The target is DNA-directed RNA polymerase subunit Rpo4, from a Thermoproteota archaeon.

Target sequence: MNFLSLEKASPEKKPLTLAEVRALIHERWAKDQSLLARDQKRLFEYLAKFVKVKDADACRKAVEQLIEEIGLSEEDAVMIVNMMPRNKDELRPILFRSYPLLDAKSYDRILEILKSLEEGEER

Starting minibinder sequence: SAIAVFAQLLAYVAWGLQEFLERGVSPEIVKLILKALRLELIQKENGSFTKEEMKEAKEILKMLKEIKKEMQ

Co-folded model of the target and the binder:
């Protein structure tokens, strides 16, 4: 069995959603009082404004749905969840070059998955 | 298109943040990420980029691509 390329490629080859990154950055702040602390705080502030869905587990599940149901690569699924495109006009430019054969039903399903994810985050 | 540049820039932001978490990346990478996130927020609020903002986004994308390539 030769899965060396998967494990050897490194742990950072598994792309994380911004919600997951936000959660990890928040956890790490308790340990670091360096000069970078100002930039880290600004980064967290921007992520909080940018990331609409903060539930990291829900975002990961949405990534898994996009991979399983649509066939996106993990990197592309993560990019979609990070962007949260609202309609086909926003979605098509992201996917057209890599997935030229993706049909209208798939576009609709992607948007449905993202809408369900966003609605789960309602305040 | 602006949306395609946006998607690529965001992918490199995600990559850079993962490197930050794993290696404590340089202040230079963090500053590029902060500039990229500012542009992402502008796009989300305004729905578009000015010509200057698009140029800035492409320059940041180029810099992040070069840094990622050098780190591999």
């Amino acid at each position: 069995m030769n899965f060396l390329s998967l494990e050897k490629a490194s742990p950072e080859k598994k792309p994380l959603t911004l919600a997951e990154v936000r959660a990890l950055i928040h956890e790490r702040w308790a340990k670091d009082q360096s000069l970078l602390a100002r930039d880290q705080k600004r980064l967290f502030e921007y992520l909080a404004k940018f990331v609409k869905v903060k539930d990291a587990d829900a975002c990961r599940k949405a990534v898994e749905q996009l991979i399983e149901e649509i066939g996106l690569s993990e990197e592309d699924a993560v990019m979609i969840v990070n962007m949260m495109p609202r309609n086909k006009d926003e979605l098509r430019p992201i996917l057209f070059r890599s997935y030229p054969l993706l049909d209208a039903k798939s576009y609709d399903r992607i948007l449905e998955i993202l809408k369900s994810l966003e609605e789960g985050e309602e305040r | 298109s602006a949306i395609a540049v946006f998607a690529q820039l965001l992918a490199y932001v995600a990559w850079g943040l993962q490197e930050f978490l794993e290696r404590g990346v340089s202040p230079e990478i963090v500053k590029l990420i902060l500039k990229a996130l500012r542009l992402e927020l502008i796009q989300k609020e305004n729905g578009s980029f000015t010509k200057e903002e698009m140029k800035e986004a492409k320059e940041i994308l180029k810099m992040l691509k070069e840094i990622k390539k050098e780190m591999q």

All structures and outcomes described here are computed predictions, not experimental measurements.

## Candidate 1: L10T

What does L10T, in the binder's first helix, do for the starting design? It leaves the predicted stability of the complex about the same. Neither version can be placed reliably on the target, so there are no contacts to compare. The starting design remains the current lead.

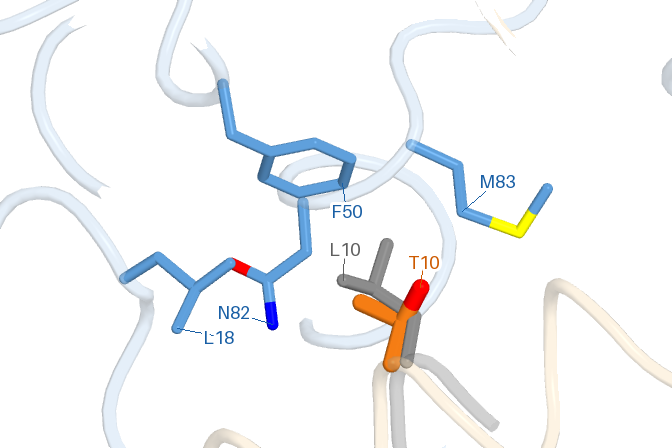
Binder substitution L10T, with the old side chain in gray, the new one in orange and target residues L18, F50, N82 and M83 in blue. The close-ups each come from a single predicted structure, whose polar contacts are dashed; the discussion ignores those that don't recur across predictions.

## Candidate 2: V30F

How does the design respond to V30F, in the second helix? The substitution is predicted to stabilize the complex, and it enters the current lead. The binder, whose placement was uncertain with valine, now takes up a defined position with F30 against target D39, Q40 and L43. The larger ring probably reaches the leucine and the carbon stems of its polar neighbors more easily than valine can.

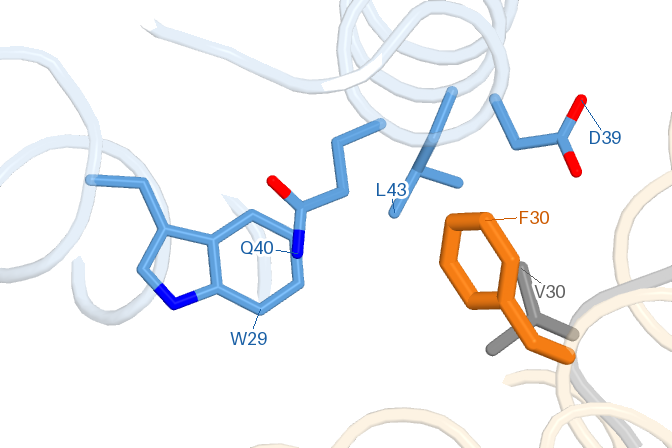
Binder substitution V30F beside target W29, D39, Q40 and L43.

## Candidate 3: L10I

Does it matter if L10I moves the side chain's branch closer to the backbone? Predicted stability hardly shifts, and the current lead keeps leucine. Binder L10 touches target L18, F50, N82 and M83, and isoleucine retains all but L18. Binder I3 and A7 also lose their respective contacts with target I94 and M83, a rearrangement the interface appears to tolerate.

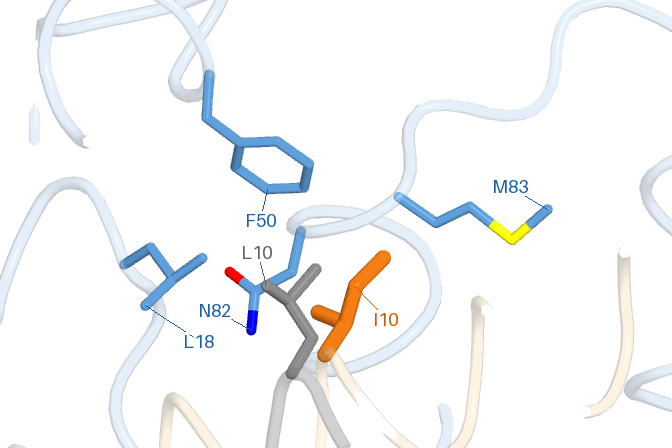
Binder substitution L10I among target L18, F50, N82 and M83.

## Candidate 4: L21E

What happens when L21E puts a charge near the end of the first helix? This is predicted to destabilize the complex, so leucine stays. Binder L21 nestles against target L24, I25, R28 and W29 and makes a backbone hydrogen bond to R28. With glutamate, the binder has no dependable placement. A carboxylate is probably too costly to bury in this largely nonpolar patch, even with an arginine nearby.

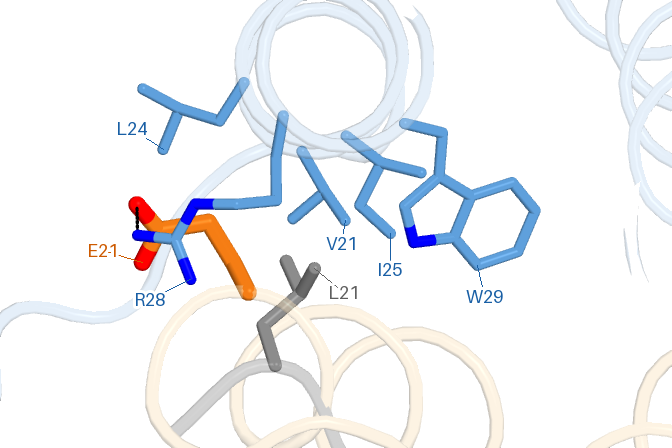
Binder substitution L21E with target V21, L24, I25, R28 and W29.

## Candidate 5: F30T

How does a small polar residue compare with the ring, as in F30T? Threonine is predicted to destabilize the complex and is not kept. The packing of binder F30 on target D39, Q40 and L43 gives way to an uncertain binding position. Threonine resembles the original valine in size and branching, so both results suggest that this site needs a larger nonpolar surface.

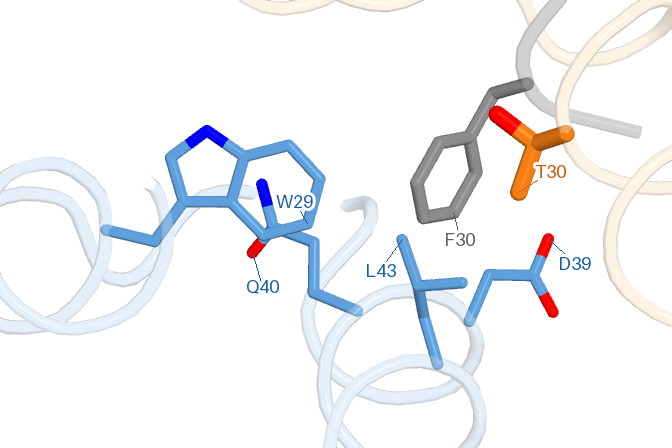
Binder substitution F30T next to target W29, D39, Q40 and L43.

## Candidate 6: A11Y

What comes of enlarging a first-helix side chain through A11Y? Tyrosine is predicted to stabilize the complex and joins the current lead. Binder A11 has no consistent partner, whereas Y11 reaches target P15, E75, V78 and M79. Covering proline, valine and methionine with a ring plausibly outweighs the loss of a hydrogen bond from binder K44 to the backbone of target F50.

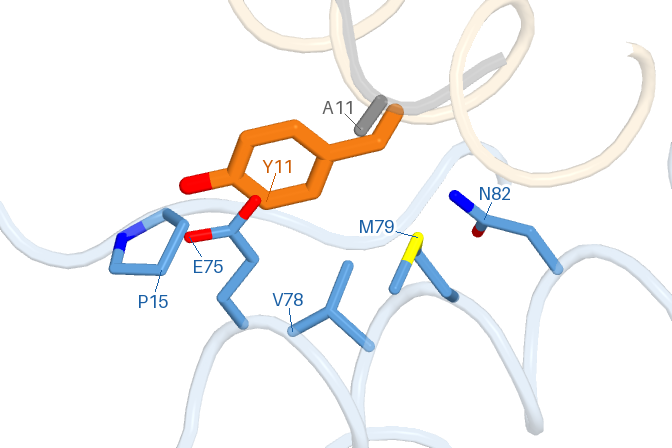
Binder substitution A11Y with target P15, E75, V78, M79 and N82.

## Candidate 7: F6A

And if F6A trims a first-helix ring down to a methyl group? The smaller residue is predicted to stabilize the complex, and it is carried forward. Binder F6 rests on target M83, which A6 only grazes. Reduced contact does not itself explain the gain, though the ring may hinder the helix from settling against the target.

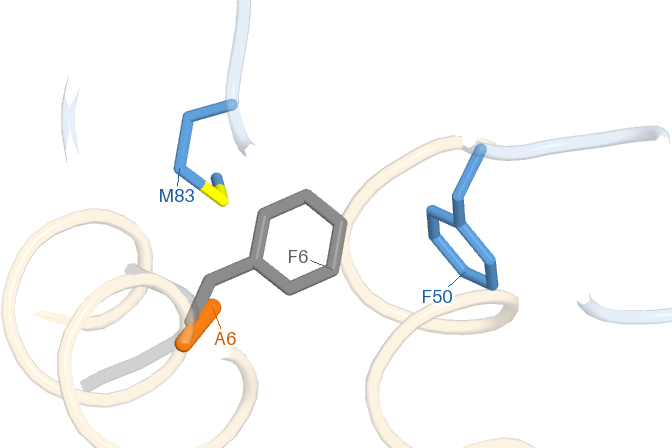
Binder substitution F6A near target F50 and M83.

## Candidate 8: F20G

What is the effect of F20G, which removes a side chain late in the first helix? It is predicted to destabilize the complex, leaving the current lead unchanged. Binder F20 leans on target W29, while glycine makes no lasting contact. Binder L34 also leaves target Y46, although binder Y11 gains a hydrogen bond to target E75 and binder L17 reaches target L47. Lost packing may contribute, as may glycine's tendency to loosen a helix.

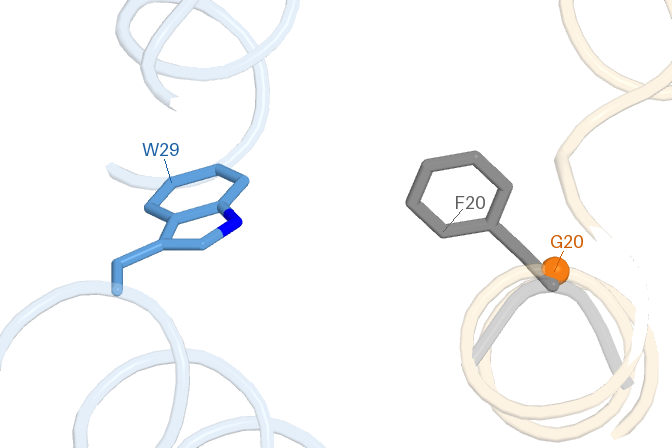
Binder substitution F20G beside target W29.

## Candidate 9: L10T

How does L10T fare in a binder that now carries F30, Y11 and A6? Here it is predicted to stabilize the complex greatly, making this candidate the current lead. Binder L10 touches target L18, N82 and M83. Threonine keeps L18 and N82, exchanges M83 for target F50 and forms a hydrogen bond to N82. Around it, binder I3 and A6 close onto target M83, and binder V13 meets target L18.

Threonine seems suited to this mixed site, offering a hydroxyl to the asparagine and a methyl to the nonpolar neighbors. Since the same substitution makes no difference in the starting design, its benefit probably depends on the rest of the binder already being well positioned.

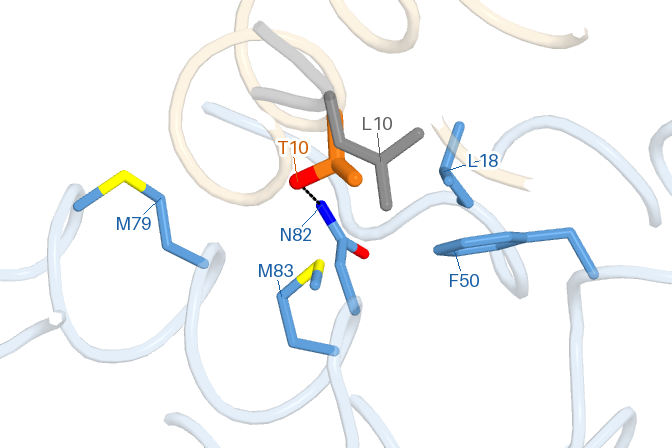
Binder substitution L10T among target L18, F50, M79, N82 and M83.

## Candidate 10: I3F and K31E

What do I3F in the first helix and K31E in the second do together? The pair is predicted to be roughly neutral, and neither is adopted. Like isoleucine, binder F3 touches target M83, E90 and I94, but it swaps target P93 for P85, while binder A4 picks up P93. Binder K31 only brushes target D39, and E31 puts a like charge beside that aspartate. Binder A14 also loses target L18. The substitutions could each be harmless, or their effects could cancel.

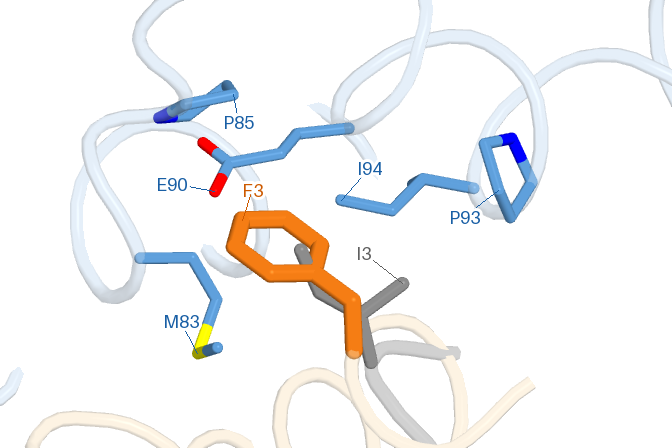
Binder substitution I3F with target M83, P85, E90, P93 and I94.

## Candidate 11: I3S

What if the same first-helix position becomes small and polar, through I3S? A large destabilization of the complex is predicted, so isoleucine remains. Binder I3 spans target M83, E90, P93 and I94, of which serine reaches only E90. Farther along, binder T10 loses its hydrogen bond to target N82, and binder Q8 and V13 part from target M79 and L18. New contacts from binder L21 and L37 to target R28 and F50 do not compensate. Nonpolar bulk at position 3 likely anchors this end of the helix.

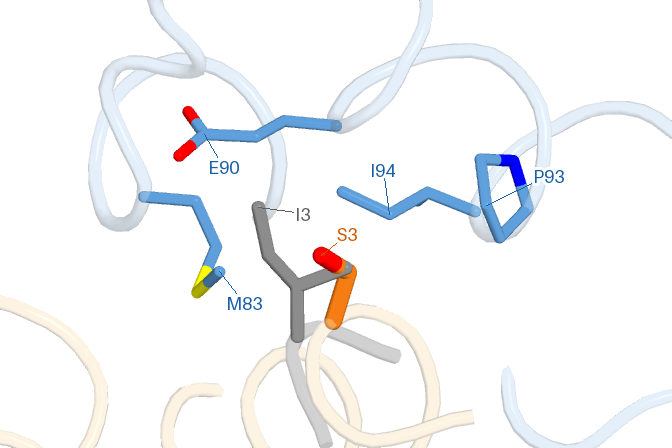
Binder substitution I3S beside target M83, E90, P93 and I94.

## Candidate 12: A6Y

How does the first helix take a hydroxyl-bearing ring, with A6Y? This is predicted to destabilize the complex severely, and the current lead retains alanine. Binder Y6 keeps alanine's contact with target M83 and adds target F50. However, binder A7 loses M83, binder T10 and V13 lose target L18, and binder R23 nears the like charge of target K13. T10 does gain a backbone hydrogen bond to target N82. With both phenylalanine and tyrosine faring worse than alanine, a ring here probably wedges its neighbors out of place.

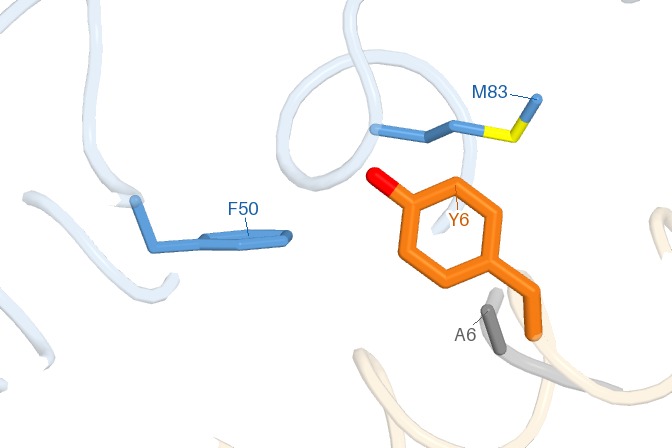
Binder substitution A6Y near target F50 and M83.

## Candidate 13: F20T

What does exchanging a ring for threonine do in F20T? No appreciable change in stability is predicted, and phenylalanine stays. In the current lead, binder F20 merely skims target Q40, while T20 lies against target W29. The ring therefore seems dispensable, which suggests that the penalty for glycine has more to do with backbone flexibility.

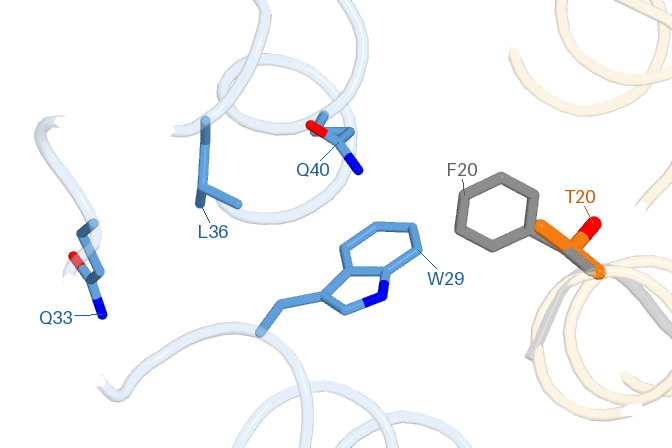
Binder substitution F20T with target W29, Q33, L36 and Q40.

## Candidate 14: G16F

Does adding a large side chain to the first helix, through G16F, make a difference? The complex is predicted to be about as stable as before, so the current lead stands. Neither residue holds a contact with the target. Nearby, binder W15 and E19 reach target K13 and binder Q18 hydrogen-bonds to the backbone of target K14, while binder A14 loses target L18. The added bulk apparently has no target surface to cover.

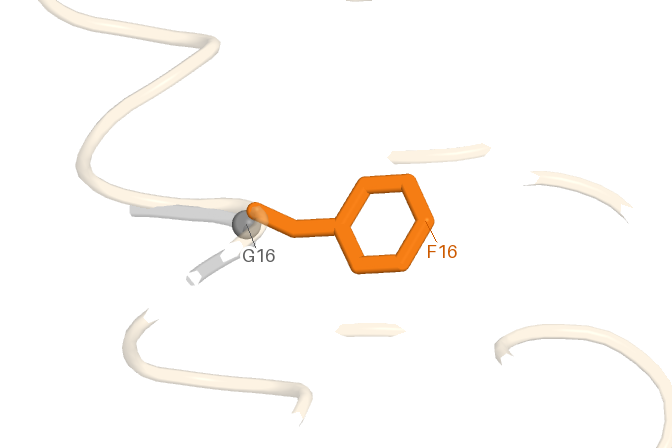
Binder substitution G16F, with no target residue close enough to be drawn.

## Candidate 15: A7K and V13S

What follows when A7K and V13S make the first helix more polar? Together they are predicted to destabilize the complex sharply, and both are dropped. Binder K7 keeps alanine's contacts with target M79, M83 and I94 and adds a hydrogen bond to the I94 backbone. Binder S13 gives up valine's hold on target L18. Although binder T10 gains target M79 and M83, binder I3 and A6 lose M83, and binder Q8 loses M79. Lysine may crowd a nonpolar patch, or serine may leave L18 uncovered, but their shares cannot be separated.

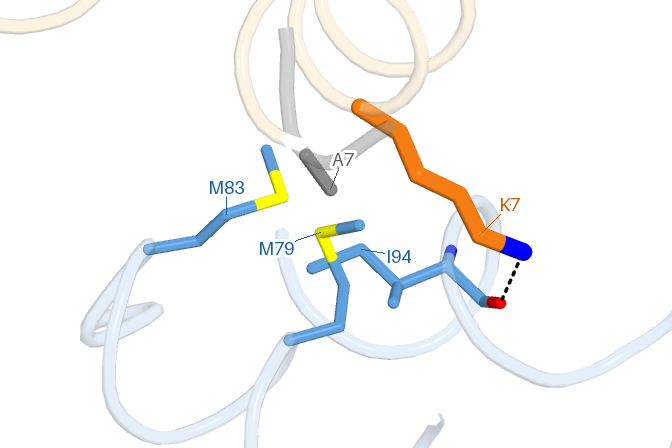
Binder substitution A7K among target M79, M83 and I94.

## Candidate 16: L37F

How does an aromatic residue compare with leucine in the second helix, with L37F? Predicted stability is essentially unchanged, and leucine is kept. Binder L37 sits against target Y46 and L47, and phenylalanine extends to target L18, L43 and F50 as well. Binder T10 gains target M83, but binder V13 and L17 lose target L18 and L47. The ring may largely be taking over surface that its neighbors already cover.

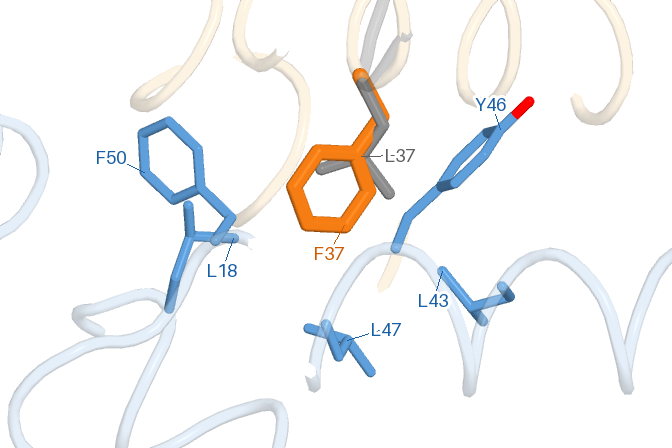
Binder substitution L37F with target L18, L43, Y46, L47 and F50.

## Candidate 17: F20E and E40A

What results when F20E adds a glutamate to the first helix and E40A removes one from the second? The combination is predicted to stabilize the complex, and both pass into the current lead. Binder F20 lightly touches target Q40, whereas E20 has no regular partner. Binder position 40 contacts target F50 as either glutamate or alanine. Elsewhere, binder L21 and L37 gain target R28 and F50, while binder A14 and L17 lose target L18 and L47. Glutamate may suit an exposed site, and alanine an aromatic neighbor, but neither can be credited alone.

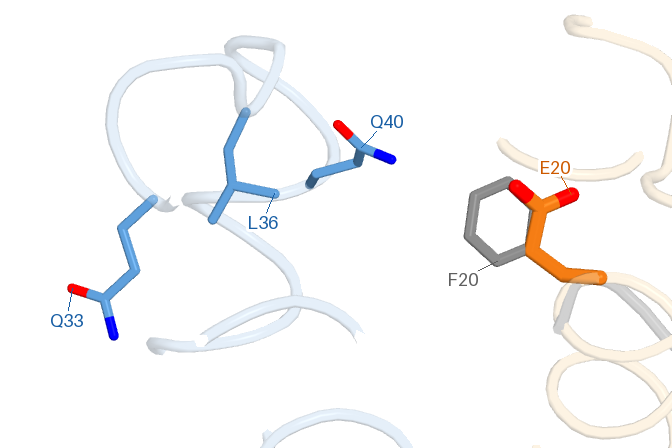
Binder substitution F20E near target Q33, L36 and Q40.

## What the predictions favor

Candidate 17 is the best design overall. It carries F6A, L10T, A11Y, F20E, V30F and E40A, and is predicted to form a far more stable complex than the starting design, with a confidently modelled interface.

Final minibinder sequence: SAIAVAAQLTYYVAWGLQEELERGVSPEIFKLILKALRLALIQKENGSFTKEEMKEAKEILKMLKEIKKEMQ

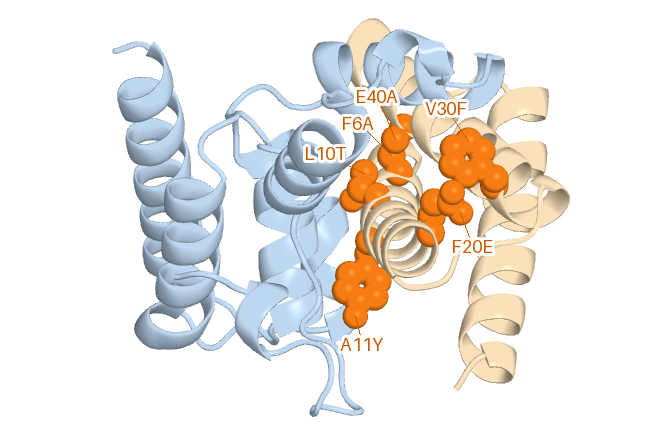
The whole final complex, with the target in pale blue, the binder in pale orange and side chains that differ from the start as orange spheres.

Along the binder's first helix, the predictions favor a substantial nonpolar residue at position 3, against target M83, P93 and I94, and a small one at position 6. Binder A7 lies close against target M79, M83 and I94. Threonine at binder position 10 supplies a hydrogen bond to target N82, tyrosine at 11 covers target P15, V78 and M79, and leucine at 21 fits against target L24 and I25.

On the second helix, they favor phenylalanine at position 30, against target W29, D39, Q40 and L43. Binder L34, L37 and L41 continue the nonpolar face across target Y46 and F50. Modelled salt bridges link binder E19 and E22 to target K13 and binder K31 to target D39, though no candidate isolates their value.

The choices to avoid in the binder are small polar residues at 3 or 30, rings at 6, glycine at 20, a negative charge at 21, and lysine at 7 combined with serine at 13. Extra bulk at 16 or 37 brings no predicted gain, so a larger side chain seems most useful where it reaches uncovered target surface without displacing its neighbors.